# An antibody against a RidA family protein

The starting design is an antibody Fv set against the helices and loops of a RidA family protein from Actinomycetes. Every structure and binding outcome here comes from prediction; none is measured.

Target: MARITKVTNAPAPSGRYSHAIVANGLIFCAGQGSKDPDTWVEAGLDLDEDGTIVGYDIRVQARGCFRNLSSVLASAGAGLDDVVEVNVYLVDMNDFAAMNEVFAEVFPDVQPVRTTIGVAGLPGRNFIEIRAVAVAPKPGEEQR

Starting design: VH: EVKLVESGGDLVKPGGSLKLSCAASGFTFSSFRMSWVRQTPDKRLEWVATINSAGDDTYYPDSVKGRFTISRDNAKNTLYLQIDSLKSEDTAIYFCARFNYWSDMVYWGQGTSVTVSS VL: DIVMTQSPATLSVTPGDRVSLSCRASQTIIFFLHWYQQKSHESPRLLIKFASELASGIPSRFSGSGSGSDFTLSINSVEPEDVGVYYCQNDFQNQYTFGGGTKLEIK

Predicted starting complex, target first:
Amino acid sequence: MARITKVTNAPAPSGRYSHAIVANGLIFCAGQGSKDPDTWVEAGLDLDEDGTIVGYDIRVQARGCFRNLSSVLASAGAGLDDVVEVNVYLVDMNDFAAMNEVFAEVFPDVQPVRTTIGVAGLPGRNFIEIRAVAVAPKPGEEQR
Amino acid sequence: EVKLVESGGDLVKPGGSLKLSCAASGFTFSSFRMSWVRQTPDKRLEWVATINSAGDDTYYPDSVKGRFTISRDNAKNTLYLQIDSLKSEDTAIYFCARFNYWSDMVYWGQGTSVTVSS
Amino acid sequence: DIVMTQSPATLSVTPGDRVSLSCRASQTIIFFLHWYQQKSHESPRLLIKFASELASGIPSRFSGSGSGSDFTLSINSVEPEDVGVYYCQNDFQNQYTFGGGTKLEIK
Repeated sequence: MARITKVTNAPAPSGRYSHAIVANGLIFCAGQGSKDPDTWVEAGLDLDEDGTIVGYDIRVQARGCFRNLSSVLASAGAGLDDVVEVNVYLVDMNDFAAMNEVFAEVFPDVQPVRTTIGVAGLPGRNFIEIRAVAVAPKPGEEQR
Repeated sequence: EVKLVESGGDLVKPGGSLKLSCAASGFTFSSFRMSWVRQTPDKRLEWVATINSAGDDTYYPDSVKGRFTISRDNAKNTLYLQIDSLKSEDTAIYFCARFNYWSDMVYWGQGTSVTVSS
Repeated sequence: DIVMTQSPATLSVTPGDRVSLSCRASQTIIFFLHWYQQKSHESPRLLIKFASELASGIPSRFSGSGSGSDFTLSINSVEPEDVGVYYCQNDFQNQYTFGGGTKLEIK
């Protein structure tokens, strides 16, 4: 079992959890929002002069989630092509079609199993969060 | 105001070495990954190195791997590029850059010129 | 390394023309592709991020499209100030490789 707790180009965990755990040939990734790993600002927000959210672009946020997920997978020697399961959490199910367009861009050939659900809220200023499970590099590769 | 100021470019012979510096100001340097990009005389842009914010992970293209070493001193807000075993194809203007596409925080320095000539 | 290939190498146009510049990656980079403009004697300027998102302060005549390995930068009505070299840059898997550039000229 390998614990991934330091990832280049993904936000540090905001609590006592790992970015990913590698066990039994699988990579279990923590959920990822759209937070920029450098500035810690969520992607795709429309703010007024007072900093109040007046809108958001779910496509931009979804791409941010996958950007962060890709970085976590890279730290475990894997990529988005190795993903076998995805869970998508949306604050507003009206965003489903737009989210699905980004999903198709990320997985044009690999078709992971997926669950999409509506939630009452997500941490920070995120309107989407995504977690994944991927296949780890085969035994005998130089990633151990 | 973000500023990136490169220095250390020179005329050198093949096989020689140089150390380039980039002084950063106007942002929290230690929070950002940093990169070096060069522009050759034919106007091609070539990424040559990236270092994470902490300075403990580095990335290079195959063309310079083993010859170039990126480093940083976060206490001095300074980025470095050590260039060893210089070749004529290393002749270029070398830019210090910060690539953060999430918030349109992409900044380039003015460049420092390296010429490798026998 | 992921290789970025741009075409054409040079594009000669008349102001008002609609133009398209191609960038292709040697493997899928999904949407981790950015476009830069470099005018004579200037540092590169970000135009498009993540294949299709217009950067701050960039005129709406610029747009980007594509995903996977095939990307296009479009200018719907070229202006004289658009003369320069356009570069695509990969931002996938800790690689930051550039295309060879497309030079845009006025006839």

Numbering is sequential along each chain. The heavy chain covers the target's loops near Thr8 and Asp36, with heavy Trp102 reaching across to helical target Arg67. The light chain lies along the helices, around target Arg63, Arg67, Leu80 and Val106.

## The light-chain loops and CDR-H2

Q: How does light Phe92Tyr alter the interaction?

A: The predicted interaction is enhanced, and this variant becomes the working design. The CDR-L3 phenylalanine only grazes target Ser70, whereas tyrosine hydrogen-bonds to the backbone of target Leu80. The added hydroxyl probably anchors an underused ring.

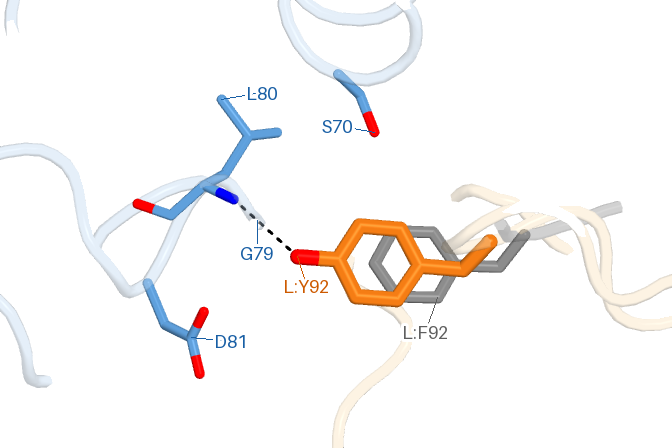
Light Phe92Tyr, with the old side chain grey, the new one orange, and target residues including Ser70 and Leu80 blue. Only one of the repeated predictions is pictured each time, with dashes for its possible hydrogen bonds; the text counts only contacts that most of the models share.

Q: Heavy Asp57Pro: keep, cut or indifferent?

A: Cut; predicted binding worsens sharply. The aspartate merely brushes target Thr8, yet with proline the antibody cannot be placed reliably. Proline's constrained backbone may distort CDR-H2.

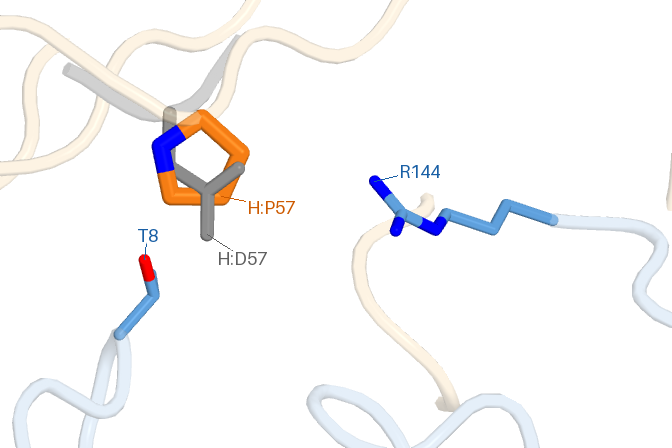
Heavy Asp57Pro, laid onto the earlier design's pose, near target Thr8 and Arg144.

Q: Is complex formation favoured or disfavoured by light Phe32Met?

A: Neither; the prediction hardly moves, and phenylalanine stays. Methionine in this CDR-L1 position gives up target Ser70 but still rests against target Arg67, suggesting that this contact needs no aromatic ring.

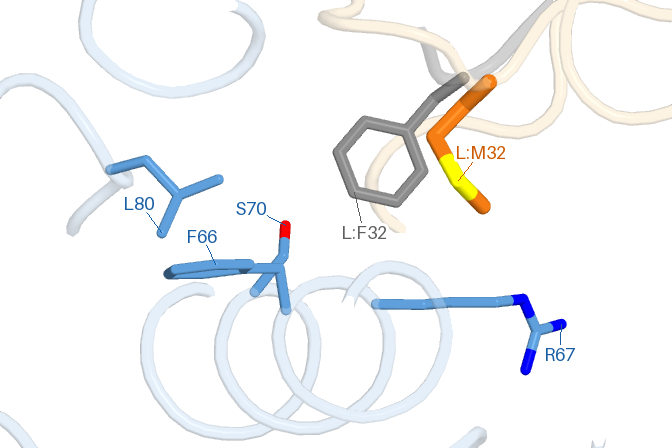
Light Phe32Met beside target Arg67 and Ser70.

Q: What effect should we expect from light Asp91Trp?

A: It is expected to diminish binding greatly. This aspartate pairs with target Arg67 in the starting design, though it has no persistent contact in the working design. Tryptophan yields no dependable binding position, perhaps because it adds bulk and removes negative charge near the arginine.

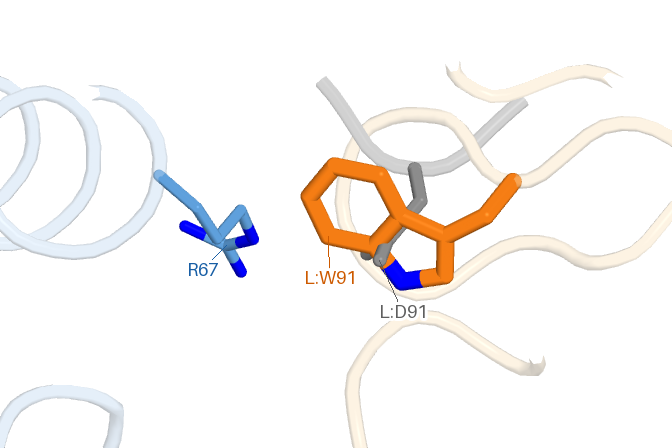
Light Asp91Trp with target Arg67.

Q: What does light Gln95Phe do to the interaction?

A: It leaves the modelled interaction essentially unaltered, so glutamine remains. Neither side chain holds a contact with the target, so the ring apparently has nothing to work with.

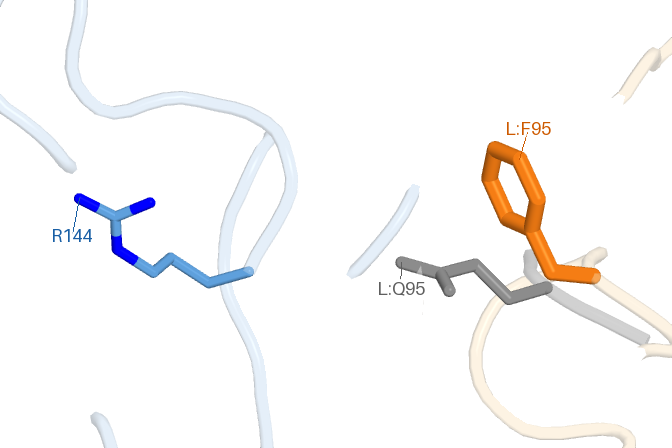
Light Gln95Phe with target Arg144.

Q: What is your call on light Ile30Leu?

A: Cut; computed binding is far worse. Both isomers sit against target Leu80 and Val106, so the local contacts do not explain the drop. Elsewhere, alongside some gains, light Ser52 loses its hydrogen bond to target Arg63, and heavy Trp102 leaves target Ser34 and Lys35. Moving the side chain's branch may shift how the antibody sits.

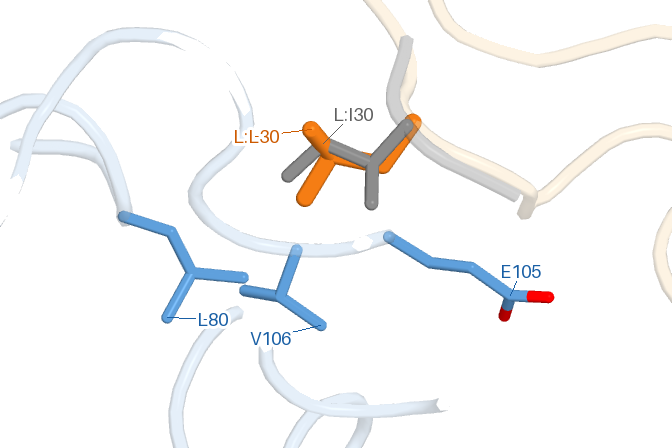
Light Ile30Leu beside target Leu80 and Val106.

Q: Does light Phe31Tyr favour or disfavour the complex?

A: Neither, by prediction, and phenylalanine is retained. Tyrosine preserves the packing against target Arg63 and Val106, adds target Glu105 and hydrogen-bonds to that arginine's backbone. The new bond may only repay the cost of taking the hydroxyl out of water.

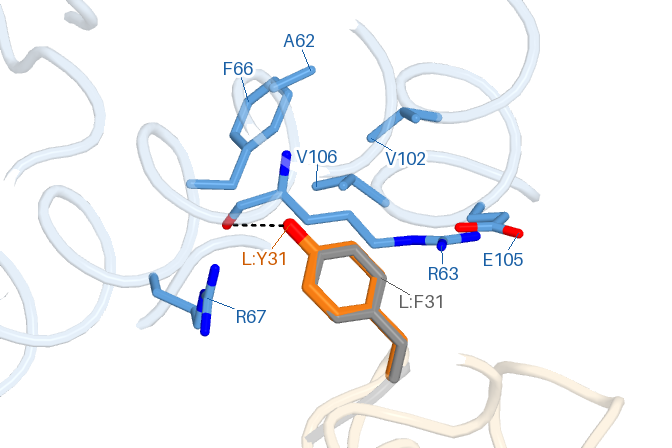
Light Phe31Tyr among target Arg63, Glu105 and Val106.

Q: What is the expected effect of light Phe32Glu/Gln95Asp?

A: Expected binding is about the same, and neither mutation is kept. Glutamate stays against target Arg67 and adds a salt bridge to it, while aspartate just skims target Arg144. Light Gln93 gains contacts with target Ser70 and Ala74, but light Ser52 loses its bond to target Arg63 and heavy Asn52 leaves target Thr8. Gains and losses may cancel.

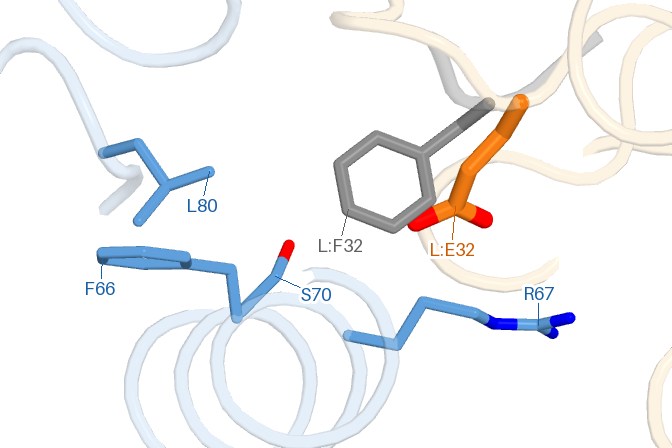
Light Phe32Glu beside target Arg67 and Ser70.

Q: How does light Phe31Asp change the interaction?

A: The predicted interaction is greatly diminished. Where the ring lies against target Arg63 and Val106, aspartate gives no trustworthy arrangement of the complex. Since tyrosine is tolerated, this site probably needs a broad surface that a small, charged group cannot supply.

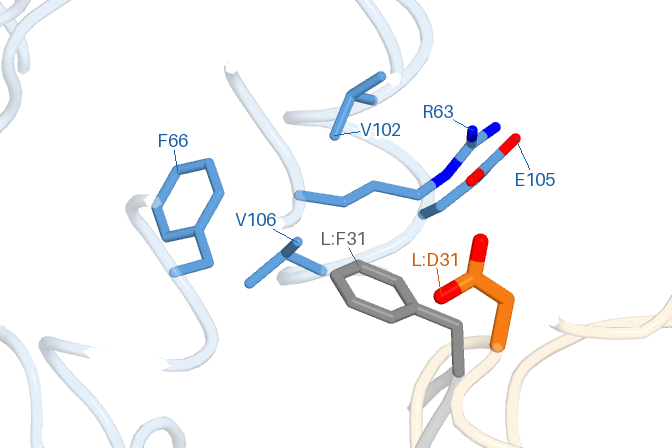
Light Phe31Asp with target Arg63, Glu105 and Val106.

## Around target Asn9 and the Asp36 loop

Q: Heavy Arg33Lys: keep, cut or indifferent?

A: Keep; predicted binding improves, and lysine joins the working design. Both CDR-H1 side chains lie against target Asn9, but the variant adds a backbone hydrogen bond with target Asp38. Lysine's smaller tip may let the loop settle while preserving positive charge near this acidic patch.

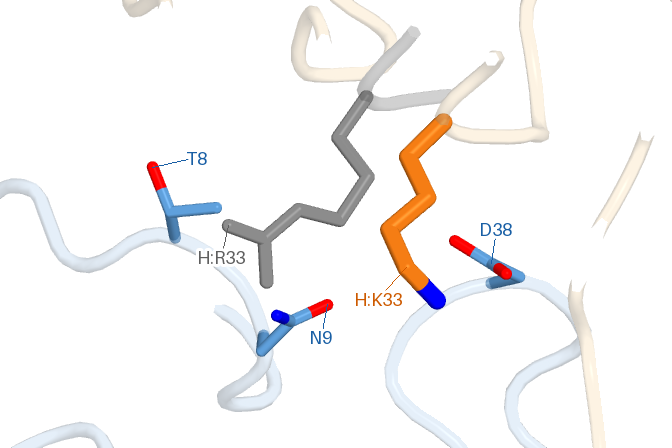
Heavy Arg33Lys near target Asn9 and Asp38.

Q: Is the complex favoured or disfavoured by heavy Trp102Leu/Met105Gln?

A: Strongly favoured in the prediction, and both CDR-H3 mutations are carried forward. Tryptophan spreads over the target's Ser34 to Pro37 stretch and the adjacent helix; leucine touches only target Asp36 and Arg67. Heavy position 105 grazes target Thr39 either way. Meanwhile heavy Ser103 gains packing and a backbone hydrogen bond with target Asp36, and heavy Asn100 meets target Thr39. Less bulk may let these neighbours approach, though neither mutation is tested alone.

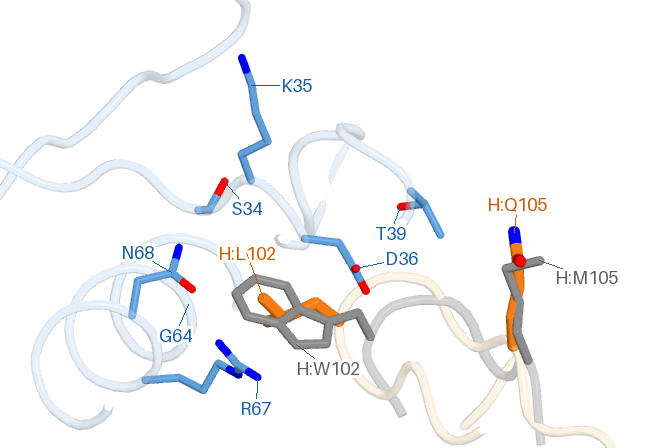
Heavy Trp102Leu/Met105Gln with target Asp36, Thr39 and Arg67.

Q: What should we expect of heavy Leu102Phe?

A: Binding is expected to fall steeply. The ring adds target Lys35 and Gly64, but heavy Lys33 and Ser103 lose their backbone hydrogen bonds with the acidic loop, and heavy Asn100 leaves target Thr39. A rigid ring seems to hold its neighbours away.

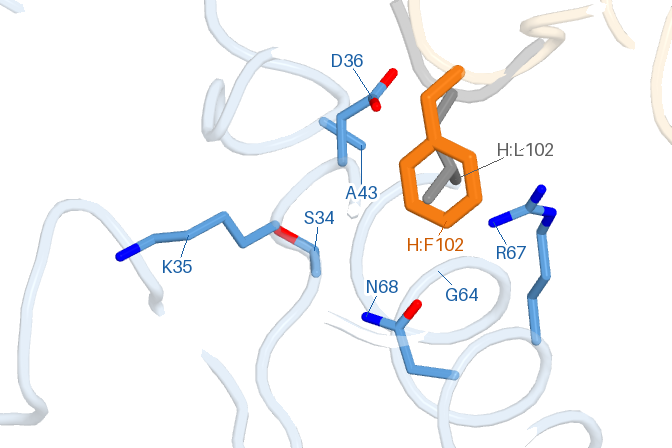
Heavy Leu102Phe among target Lys35, Asp36, Gly64 and Arg67.

Q: And how does heavy Leu102Met alter the interaction?

A: The modelled interaction is diminished, so leucine stays. Methionine keeps leucine's partners and adds target Ser34 and Gly64, so the contacts offer no clear reason. Holding a more flexible chain still may carry a cost.

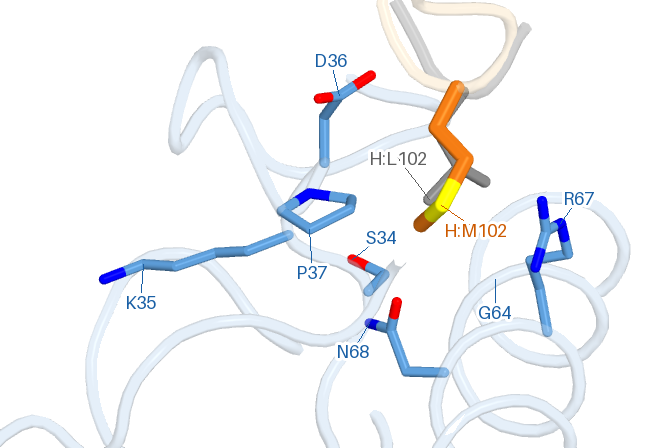
Heavy Leu102Met among target Ser34, Asp36, Gly64 and Arg67.

Q: What is the call on heavy Leu102Thr/light Phe32Leu?

A: Cut; computed binding worsens greatly. Threonine hydrogen-bonds to target Asp36 and Arg67, and light Leu32, like phenylalanine, rests on that arginine. However, heavy Asn100 lets go of target Asp38 and Thr39, and heavy Ser103 loses its backbone bond with target Asp36. A reseated CDR-H3 could explain the drop, but either mutation might contribute.

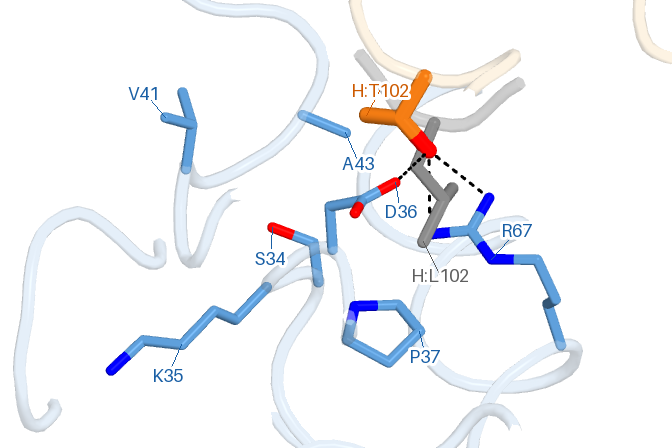
Heavy Leu102Thr with target Asp36, Ala43 and Arg67.

Q: Does heavy Tyr59Trp/Asn100Asp favour or disfavour the complex?

A: It is strongly disfavoured in the model. Tyrosine has no lasting contact here, and tryptophan scarcely reaches target Thr8. Aspartate replaces asparagine's hydrogen bonds to target Asp36 and Asp38 with a negative charge close to Asp36. Repulsion is a likely cause, though the mutations are not separated.

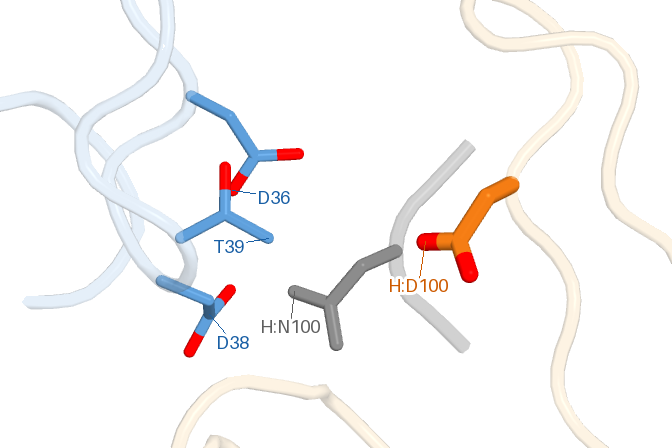
Heavy Asn100Asp near target Asp36, Asp38 and Thr39.

Q: What is the expected effect of light Tyr96Ile?

A: It is expected to have essentially no effect, and tyrosine remains. This CDR-L3 ring only brushes target Asn9, and isoleucine makes no sustained contact, so there is probably little to lose.

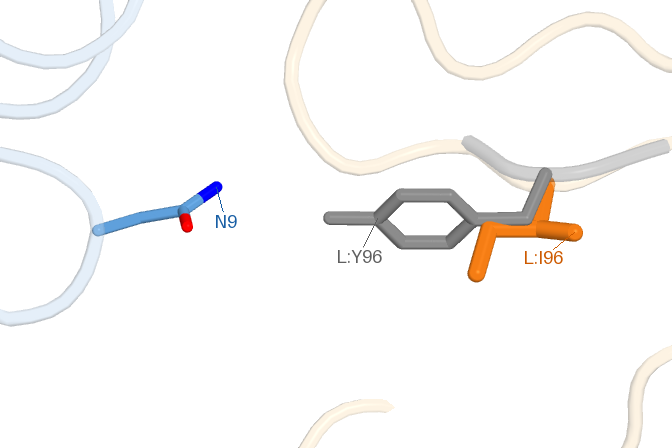
Light Tyr96Ile with target Asn9.

## The whole interface

The best design combines light Phe92Tyr with heavy Arg33Lys/Trp102Leu/Met105Gln. Its predicted binding is far better than the starting design's, and its interface is modelled with confidence.

Final design: VH: EVKLVESGGDLVKPGGSLKLSCAASGFTFSSFKMSWVRQTPDKRLEWVATINSAGDDTYYPDSVKGRFTISRDNAKNTLYLQIDSLKSEDTAIYFCARFNYLSDQVYWGQGTSVTVSS VL: DIVMTQSPATLSVTPGDRVSLSCRASQTIIFFLHWYQQKSHESPRLLIKFASELASGIPSRFSGSGSGSDFTLSINSVEPEDVGVYYCQNDYQNQYTFGGGTKLEIK

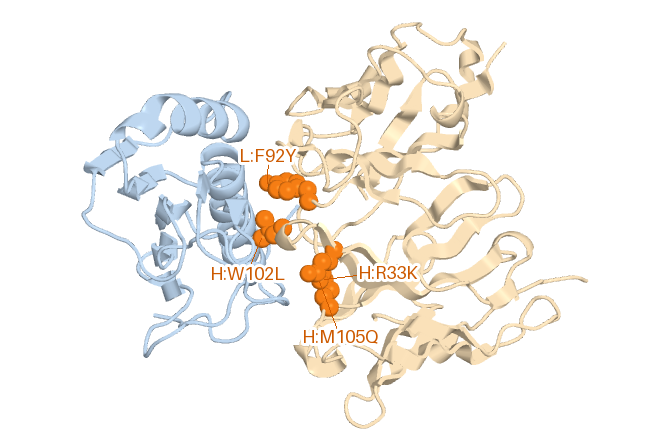
The final complex, with the target pale blue, the antibody pale orange and the mutated side chains as orange spheres.

At the target's acidic Asp36 loop, the predictions favour uncharged hydrogen-bonding partners, heavy Asn100 and Ser103, with lysine at heavy 33. At heavy 102 they favour leucine over phenylalanine or methionine, although both touch more of the target.

Along the helices, they favour isoleucine at light 30 against target Leu80 and Val106, and an aromatic ring at light 31 against target Arg63. Light 32 can meet target Arg67 with phenylalanine, methionine or apparently glutamate. Tyrosine is preferred at light 92, although its hydrogen bond is not among the final contacts.

The predictions argue against proline at heavy 57, tryptophan at light 91, leucine at light 30, aspartate at light 31 and, probably, negative charge at heavy 100.